RfaH is a bacterial transcription antitermination protein that helps RNA polymerase keep going through long operons. The target here comes from Ferrimonas, and the sequence used may cover only part of the protein.

Target sequence: MQGWYLLYCKGKQEATAKMHLEQRQIACFLPETEVERLKGGKRVKELQPLFPNYLFVRFDPHITPIRSIRSVPGVSSLVKTDGQITPVETSLVVSLRQRDVASSSMRDLPEVGDRVRILEGPFAELEAVYAEPDGETRSMLLLQLLGKQQRLSMDNLSFGRL

The site is a largely hydrophobic surface formed by strands, loops and helices, with charged residues around its edges. The binder is a 73-residue minibinder with two helices.

Starting design: GEEEKERLERELDEKHLELGQLFLQWFSLLTQLEKSKSREEKRILRRMIREKIRQIKRAMVEIARIEEELANQ

Predicted starting complex, target first:
Amino acid sequence: MQGWYLLYCKGKQEATAKMHLEQRQIACFLPETEVERLKGGKRVKELQPLFPNYLFVRFDPHITPIRSIRSVPGVSSLVKTDGQITPVETSLVVSLRQRDVASSSMRDLPEVGDRVRILEGPFAELEAVYAEPDGETRSMLLLQLLGKQQRLSMDNLSFGRL
Amino acid sequence: GEEEKERLERELDEKHLELGQLFLQWFSLLTQLEKSKSREEKRILRRMIREKIRQIKRAMVEIARIEEELANQ
Repeated sequence: MQGWYLLYCKGKQEATAKMHLEQRQIACFLPETEVERLKGGKRVKELQPLFPNYLFVRFDPHITPIRSIRSVPGVSSLVKTDGQITPVETSLVVSLRQRDVASSSMRDLPEVGDRVRILEGPFAELEAVYAEPDGETRSMLLLQLLGKQQRLSMDNLSFGRL
Repeated sequence: GEEEKERLERELDEKHLELGQLFLQWFSLLTQLEKSKSREEKRILRRMIREKIRQIKRAMVEIARIEEELANQ
């Protein structure tokens, strides 16, 4: 059965690894997020990996040998638990890819700059800063994890004031 | 020199082994939280997730420190 697994790509080679794996017809997922940087005194939005140095790969270890994955340029290792590769639940990967959270309810929104805690989804329990509304049912949050601030659109029911 | 750079690179790889395992543990807890139907179980899982996030943050700080040292080689 195909499953999702986590690769470590040292030297931030996750995009390189993704390219080579996809050339071998092996499905990959590299979740990215926007970050703001100052270049020449202007705010510039750039995409960065959500989990720097890590890449999700989809394969069946009974059909595709683990060595075939590990030998791909840009791949350093498969992440293991107790000496065995550990699959990531497909529902988590789908949530990261689509972020398909819909809500019909409105509630009092935080003010810009308020600290909030994410309640559901792959970012549950992370702290963020409320940035601005993103339509009637969603808002933009500034997520601070993995050493960098990231902007994420989230359903208004999926976070709460600290 | 080159010997110090190699030591730091090994140390960096070791920390990423730790971080990768922390990510897997975090993902597992998130999945358990999503599937849980018990208020008591959810409370426990949320506490565990918060601790895991703290562990991840600590690992990432150490990785950043090692990366800074490597940049100075």

At the outset, the binder's first helix runs past target residues Y8, Y54, F51 and L92, while its second lies near the target's E125 and L146. Each mutant makes one swap in the running best and is compared with it. All structures and binding effects described here are computed, and none has been measured.

## Mutant 1: H16G

The binder's H16, in the first helix, rests against the target's Y8, N53 and Y54 and hydrogen bonds to Y54. Replacing it with glycine leaves predicted binding unchanged, so the starting design stays. G16 keeps only a backbone hydrogen bond to Y54, and the binder's G20 loses its own. However, neighboring L17 now reaches the target's Y8, which may offset the missing ring.

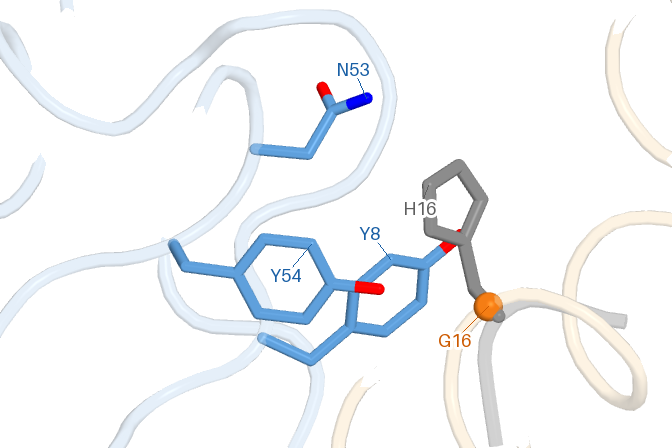
H16G beside target Y8, N53 and Y54, with the old side chain in gray, the new one in orange and target residues in blue. In every panel, a dashed line is a polar contact in that particular model; the description keeps to bonds found in a majority of the models.

## Mutant 2: R46Q

In the binder's second helix, R46 forms a salt bridge with the target's E125. Glutamine in its place is predicted to be neutral and is not kept. Q46 still touches E125 and hydrogen bonds to it, although a separate salt bridge, from binder K35 to target E89, disappears. A neutral polar partner seems to serve E125 about as well as a charged one.

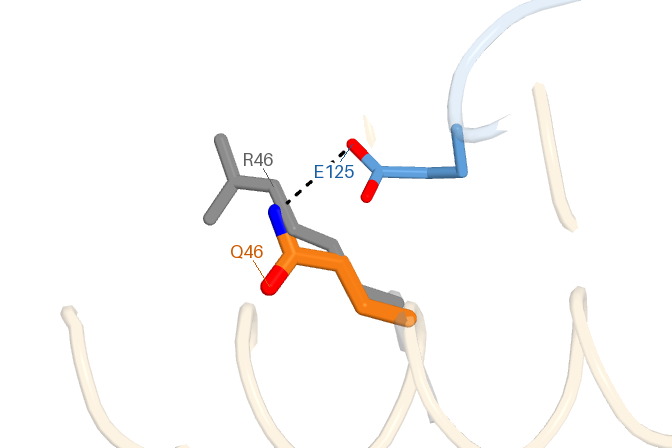
R46Q next to target E125.

## Mutant 3: F27A

The binder's F27 sits among the target's F51, F56, V88 and L92, and this swap cuts it back to alanine. Computed binding goes down sharply, and F27 stays. The mutant cannot be placed on the target with any confidence, so there are no new contacts to read. The ring probably anchors the helix in a hydrophobic pocket that a methyl group cannot fill.

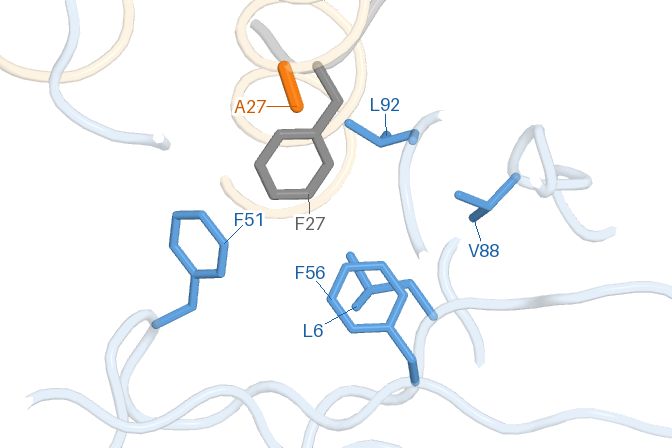
F27A with target L6, F51, F56, V88 and L92.

## Mutant 4: H16F

Here the binder's H16, lying against the target's Y8, N53 and Y54, becomes phenylalanine. The result is a better predicted binder and the new running best. F16 keeps those neighbors and the backbone hydrogen bond, giving up only histidine's other hydrogen bond to Y54. As with glycine, binder L17 comes to touch Y8.

A nonpolar ring plausibly suits the flanking tyrosines better. Histidine pays a price to shed water when buried, which could explain why it did no better than glycine.

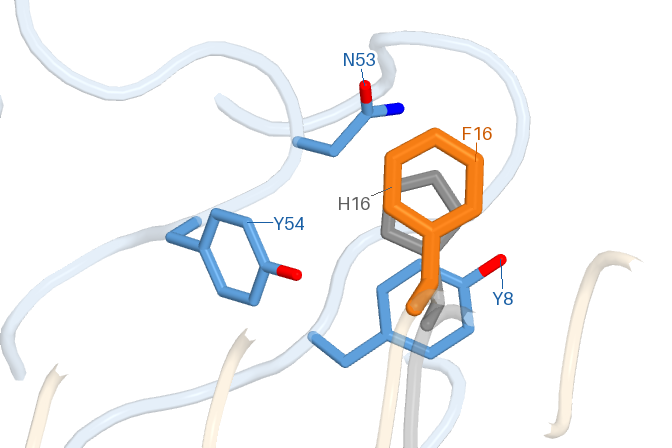
H16F among target Y8, N53 and Y54.

## Mutant 5: K57I

K57, in the binder's second helix, has no lasting contact with the target. With isoleucine there, predicted binding is unchanged, and the swap is dropped. I57 makes no lasting contact either, so its added hydrophobicity apparently goes unused.

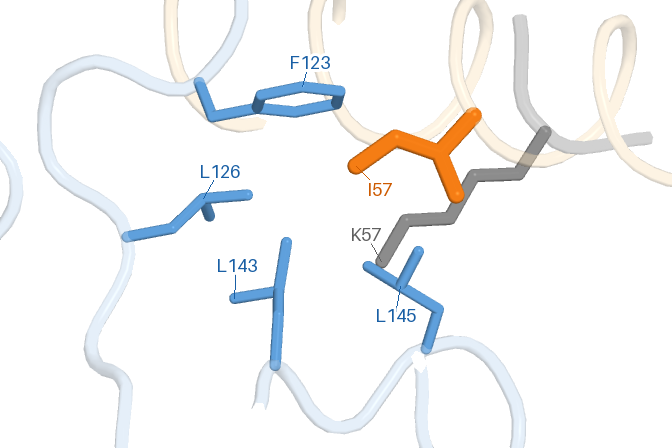
K57I with target F123, L126, L143 and L145.

## Mutant 6: L30F

The binder's L30 nestles against the target's L92, P122 and A124. Enlarging it to phenylalanine is predicted to be neutral, so leucine remains. F30 finds no consistent partner, and binder R50 stops resting against target E125. That these losses cost so little suggests they were not holding this arrangement together.

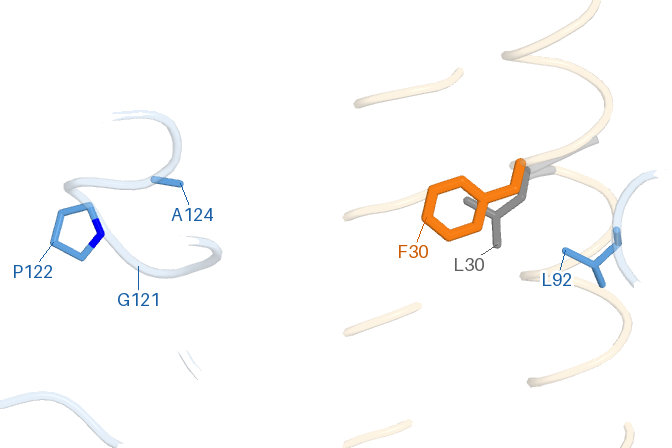
L30F with target L92, G121, P122 and A124.

## Mutant 7: F16L

Leucine replaces the binder's F16, whose ring meets the target's Y8, N53 and Y54. This mutant is predicted to bind much worse, and phenylalanine is retained. L16 still touches Y8 and keeps the backbone hydrogen bond, but no longer lies against N53 or Y54.

Hydrophobicity alone seems insufficient here, and a flat ring may fit where a branched chain sits awkwardly. Lost contacts do not fully explain the size of the drop, since glycine also lacked them and matched histidine.

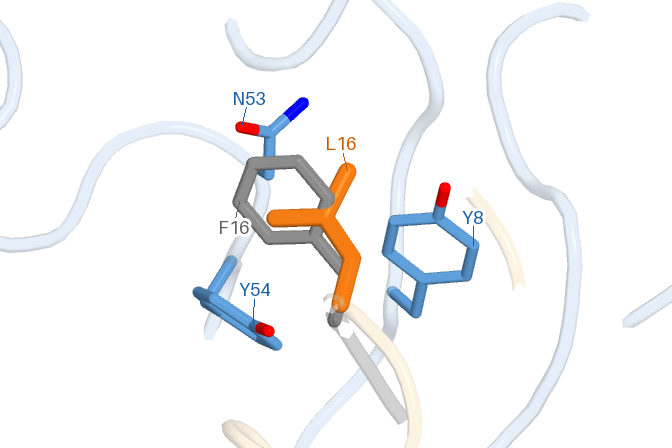
F16L beside target Y8, N53 and Y54.

## Mutant 8: W26F

In the running best, the binder's W26 leans on the target's F51, L126 and L145. When it shrinks to phenylalanine, computed binding goes up, and the swap is carried forward.

Surprisingly, F26 has no persistent contact. The binder settles into a different position, with its F23 leaving target L146 and its R46 leaving target E125. The contacts do not explain the gain, but the bulky tryptophan may have kept the binder from seating well.

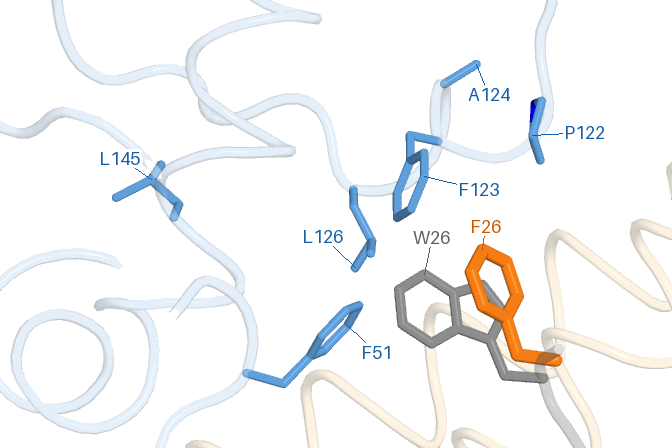
W26F with target F51, P122, F123, A124, L126 and L145.

## Mutant 9: A64V

A64, late in the binder's second helix, does not reliably touch the target. Valine gives neither a better nor a poorer predicted binder and is set aside. The binder moves, and V64 meets the target's S153 and L157, but this small peripheral contact seems to bring no net gain.

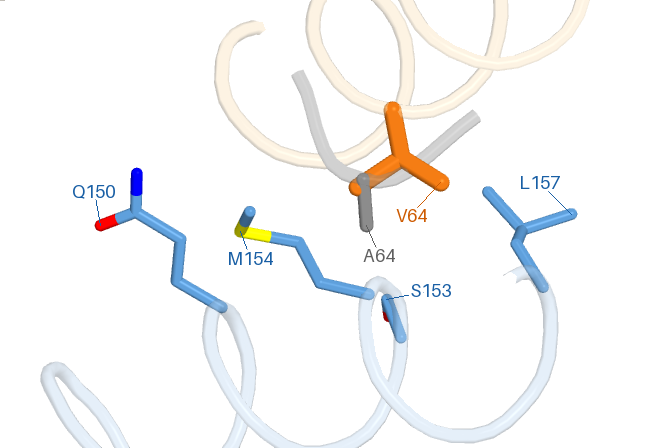
A64V with target Q150, S153, M154 and L157.

## Mutant 10: R65D

This swap reverses the charge of the binder's R65, which has no regular partner on the target. Computed binding holds level, and arginine stays. D65 is equally unengaged, probably too far from the target for its charge to matter.

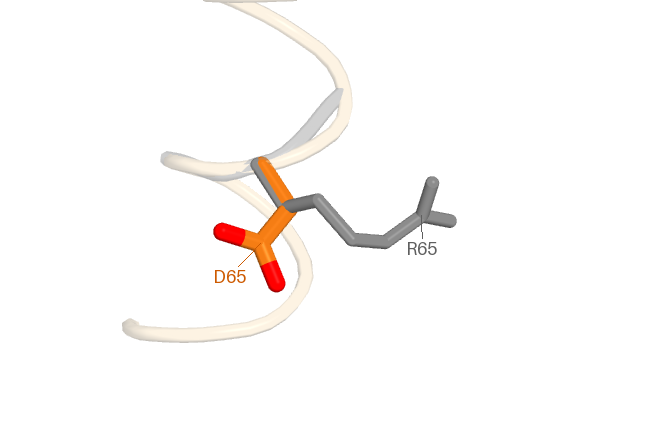
R65D, with the old binder overlaid on the new pose and no target residue near enough to draw.

## Mutant 11: Q21A

The binder's Q21 hydrogen bonds to the backbone of the target's K80. Trimming it to alanine is predicted to be beneficial, and this mutant becomes the running best. A21 only grazes the target's V79, K80 and T81. Elsewhere, binder F26 gains contact with target L142, while binder D13 stops resting on target K10 and the salt bridge from binder K35 to target E89 is lost.

A hydrogen bond made by a flexible side chain does not always repay its cost. Alanine favors a helix and may also let this one sit more comfortably beside the target loop.

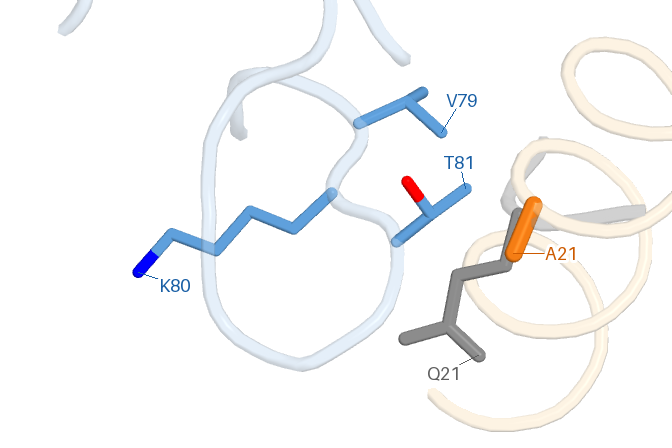
Q21A beside target V79, K80 and T81.

## Mutant 12: L17Y

The binder's L17, which lies against the target's Y8, is changed to tyrosine. Predicted binding is greatly reduced, so leucine is kept. Y17 loses Y8 and merely brushes the target's S77 and K80. The whole binder is displaced, and its D13, F26 and I56 lose their packing against target Y8, L142 and L145, respectively. The larger side chain probably does not fit leucine's space and disturbs the seating of both helices.

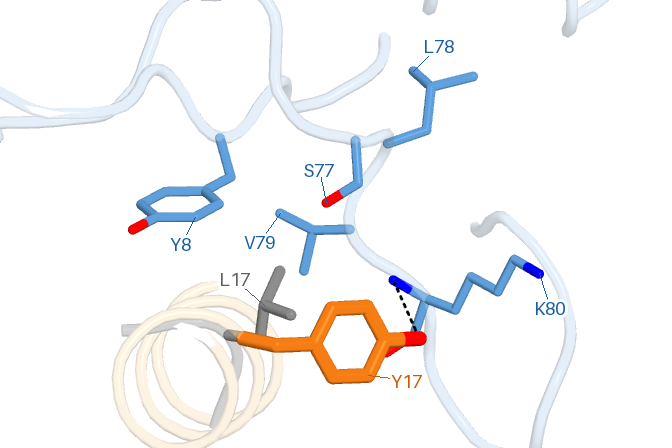
L17Y with target Y8, S77, L78, V79 and K80.

## Mutant 13: E34A

The binder's E34 forms a salt bridge with the target's R138. Swapping it for alanine leaves predicted binding about the same, and the running best stands. A34 only skims the target's G121, P122 and E125. New salt bridges link binder K35 to target E89, and binder K42 and R46 to target E125, suggesting that charge pairs at this edge can substitute for one another.

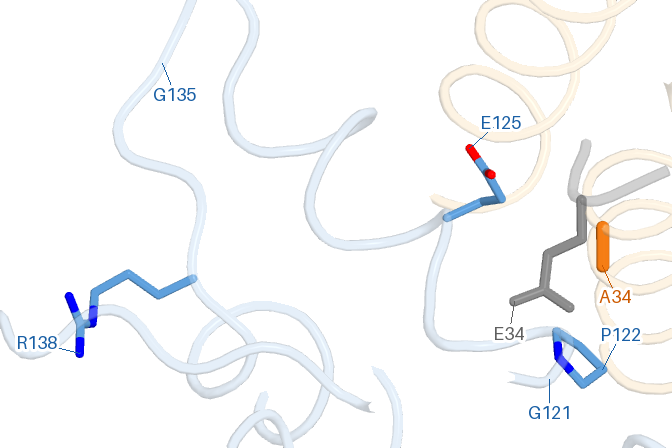
E34A with target G121, P122, E125, G135 and R138.

## Mutant 14: F26L

By now the binder's F26 touches the target's L142 and L145. A leucine here is predicted to be neutral and is not adopted. L26 holds neither contact consistently. This fits the idea that the earlier gain came from removing tryptophan's bulk, with little owed to phenylalanine's own contacts.

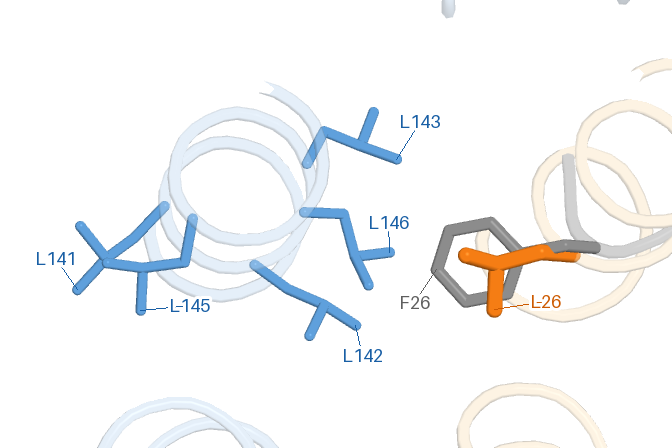
F26L with target L141, L142, L143, L145 and L146.

## Mutant 15: A64Y

The binder's A64, still without a regular target partner, is now enlarged to tyrosine. Computed binding goes neither up nor down, and alanine remains. Even this large ring finds no stable contact. Together with valine, it suggests a position that tolerates very different sizes.

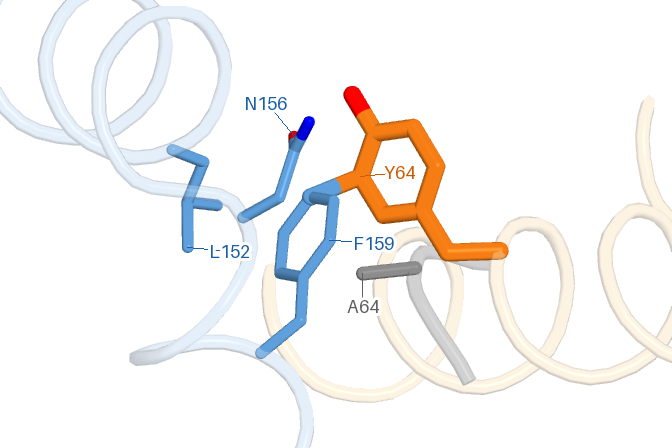
A64Y with target L152, N156 and F159.

## Mutant 16: A71S

A71 sits near the binder's C-terminus and makes no sustained contact with the target. The serine mutant is predicted to bind about as well and is not carried forward. S71 is also unattached, its hydroxyl presumably left to water.

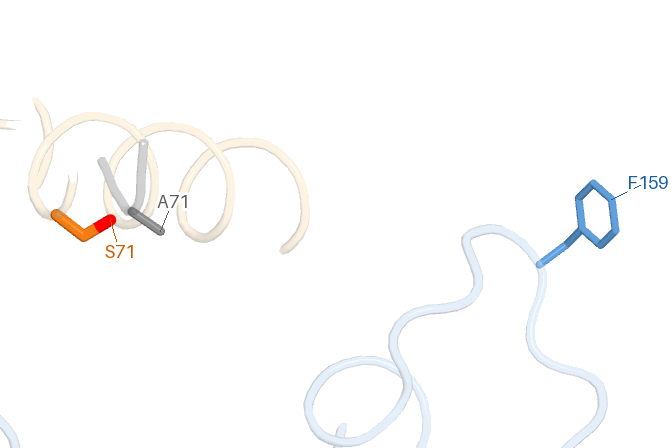
A71S with target F159.

## Mutant 17: E67D

Aspartate shortens the binder's E67, which has no firm contact with the target, while preserving its charge. Predicted binding is unchanged, so glutamate stays. D67 likewise finds no partner. Far away, binder D13 again rests against target K10, with no apparent benefit.

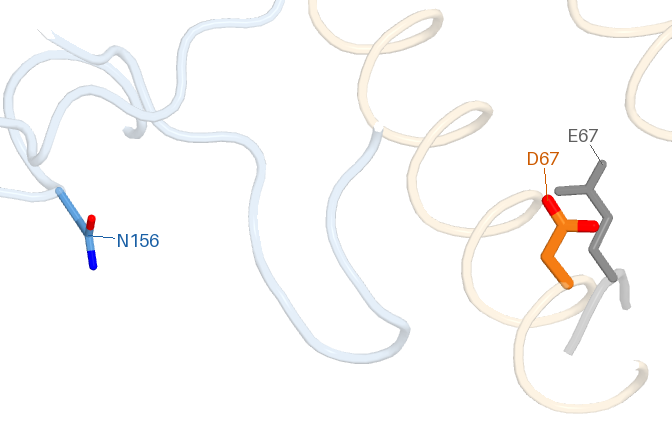
E67D with target N156.

## Mutant 18: R46M

The binder's R46, once paired with target E125, has no consistent partner in the running best. Changing it to methionine is predicted to be neutral, and the swap is not kept. The binder changes position, but M46 gains no lasting contact. As with glutamine, the positive charge appears dispensable.

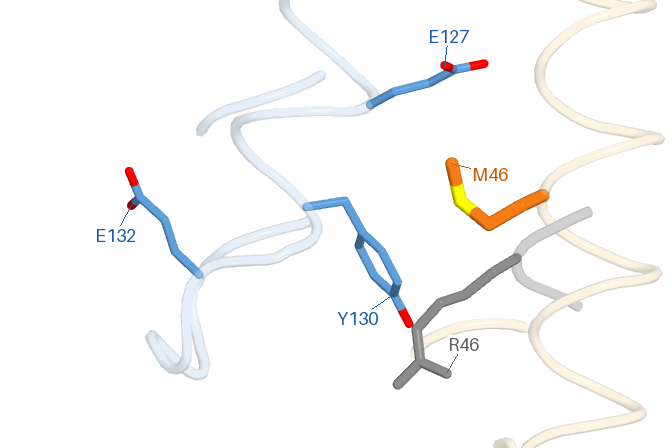
R46M with target E127, Y130 and E132.

## The resulting design

The overall best is mutant 11, which carries H16F, W26F and Q21A. It is a far better predicted binder than the starting design, and its interface is modelled with confidence.

Final design: GEEEKERLERELDEKFLELGALFLQFFSLLTQLEKSKSREEKRILRRMIREKIRQIKRAMVEIARIEEELANQ

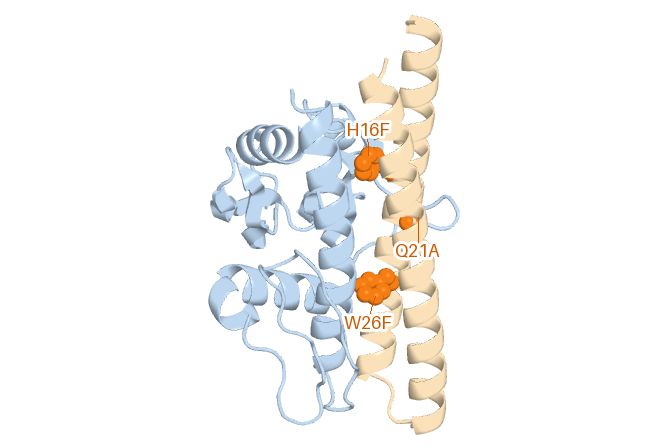
The final complex, with the target in pale blue, the binder in pale orange and the side chains changed by H16F, Q21A and W26F as orange spheres.

## What this target wants

The predictions favor a hydrophobic face on the binder's first helix, anchored by aromatic rings at positions 16 and 27. F16 lies against the target's Y8, N53 and Y54, and F27 fills the space by F51, F56 and L92. Leucine at 17 suits target Y8. Binder L19, F23 and L24 complete this face, while I49, I53, I56 and M60 on the second helix cover target L141, L145, Q149 and L152, though none of these supporting positions was varied.

Smaller side chains are favored at two spots: alanine over glutamine at binder position 21, beside the target's K80 loop, and phenylalanine or leucine over tryptophan at 26. The swaps tried at 30, 34, 46, 57, 64, 65, 67 and 71 make little predicted difference, so peripheral salt bridges and added hydrophobic bulk at the edge look like weak levers. Above all, the predictions argue against removing the ring at 27, trading the ring at 16 for leucine, or placing a bulky tyrosine at 17.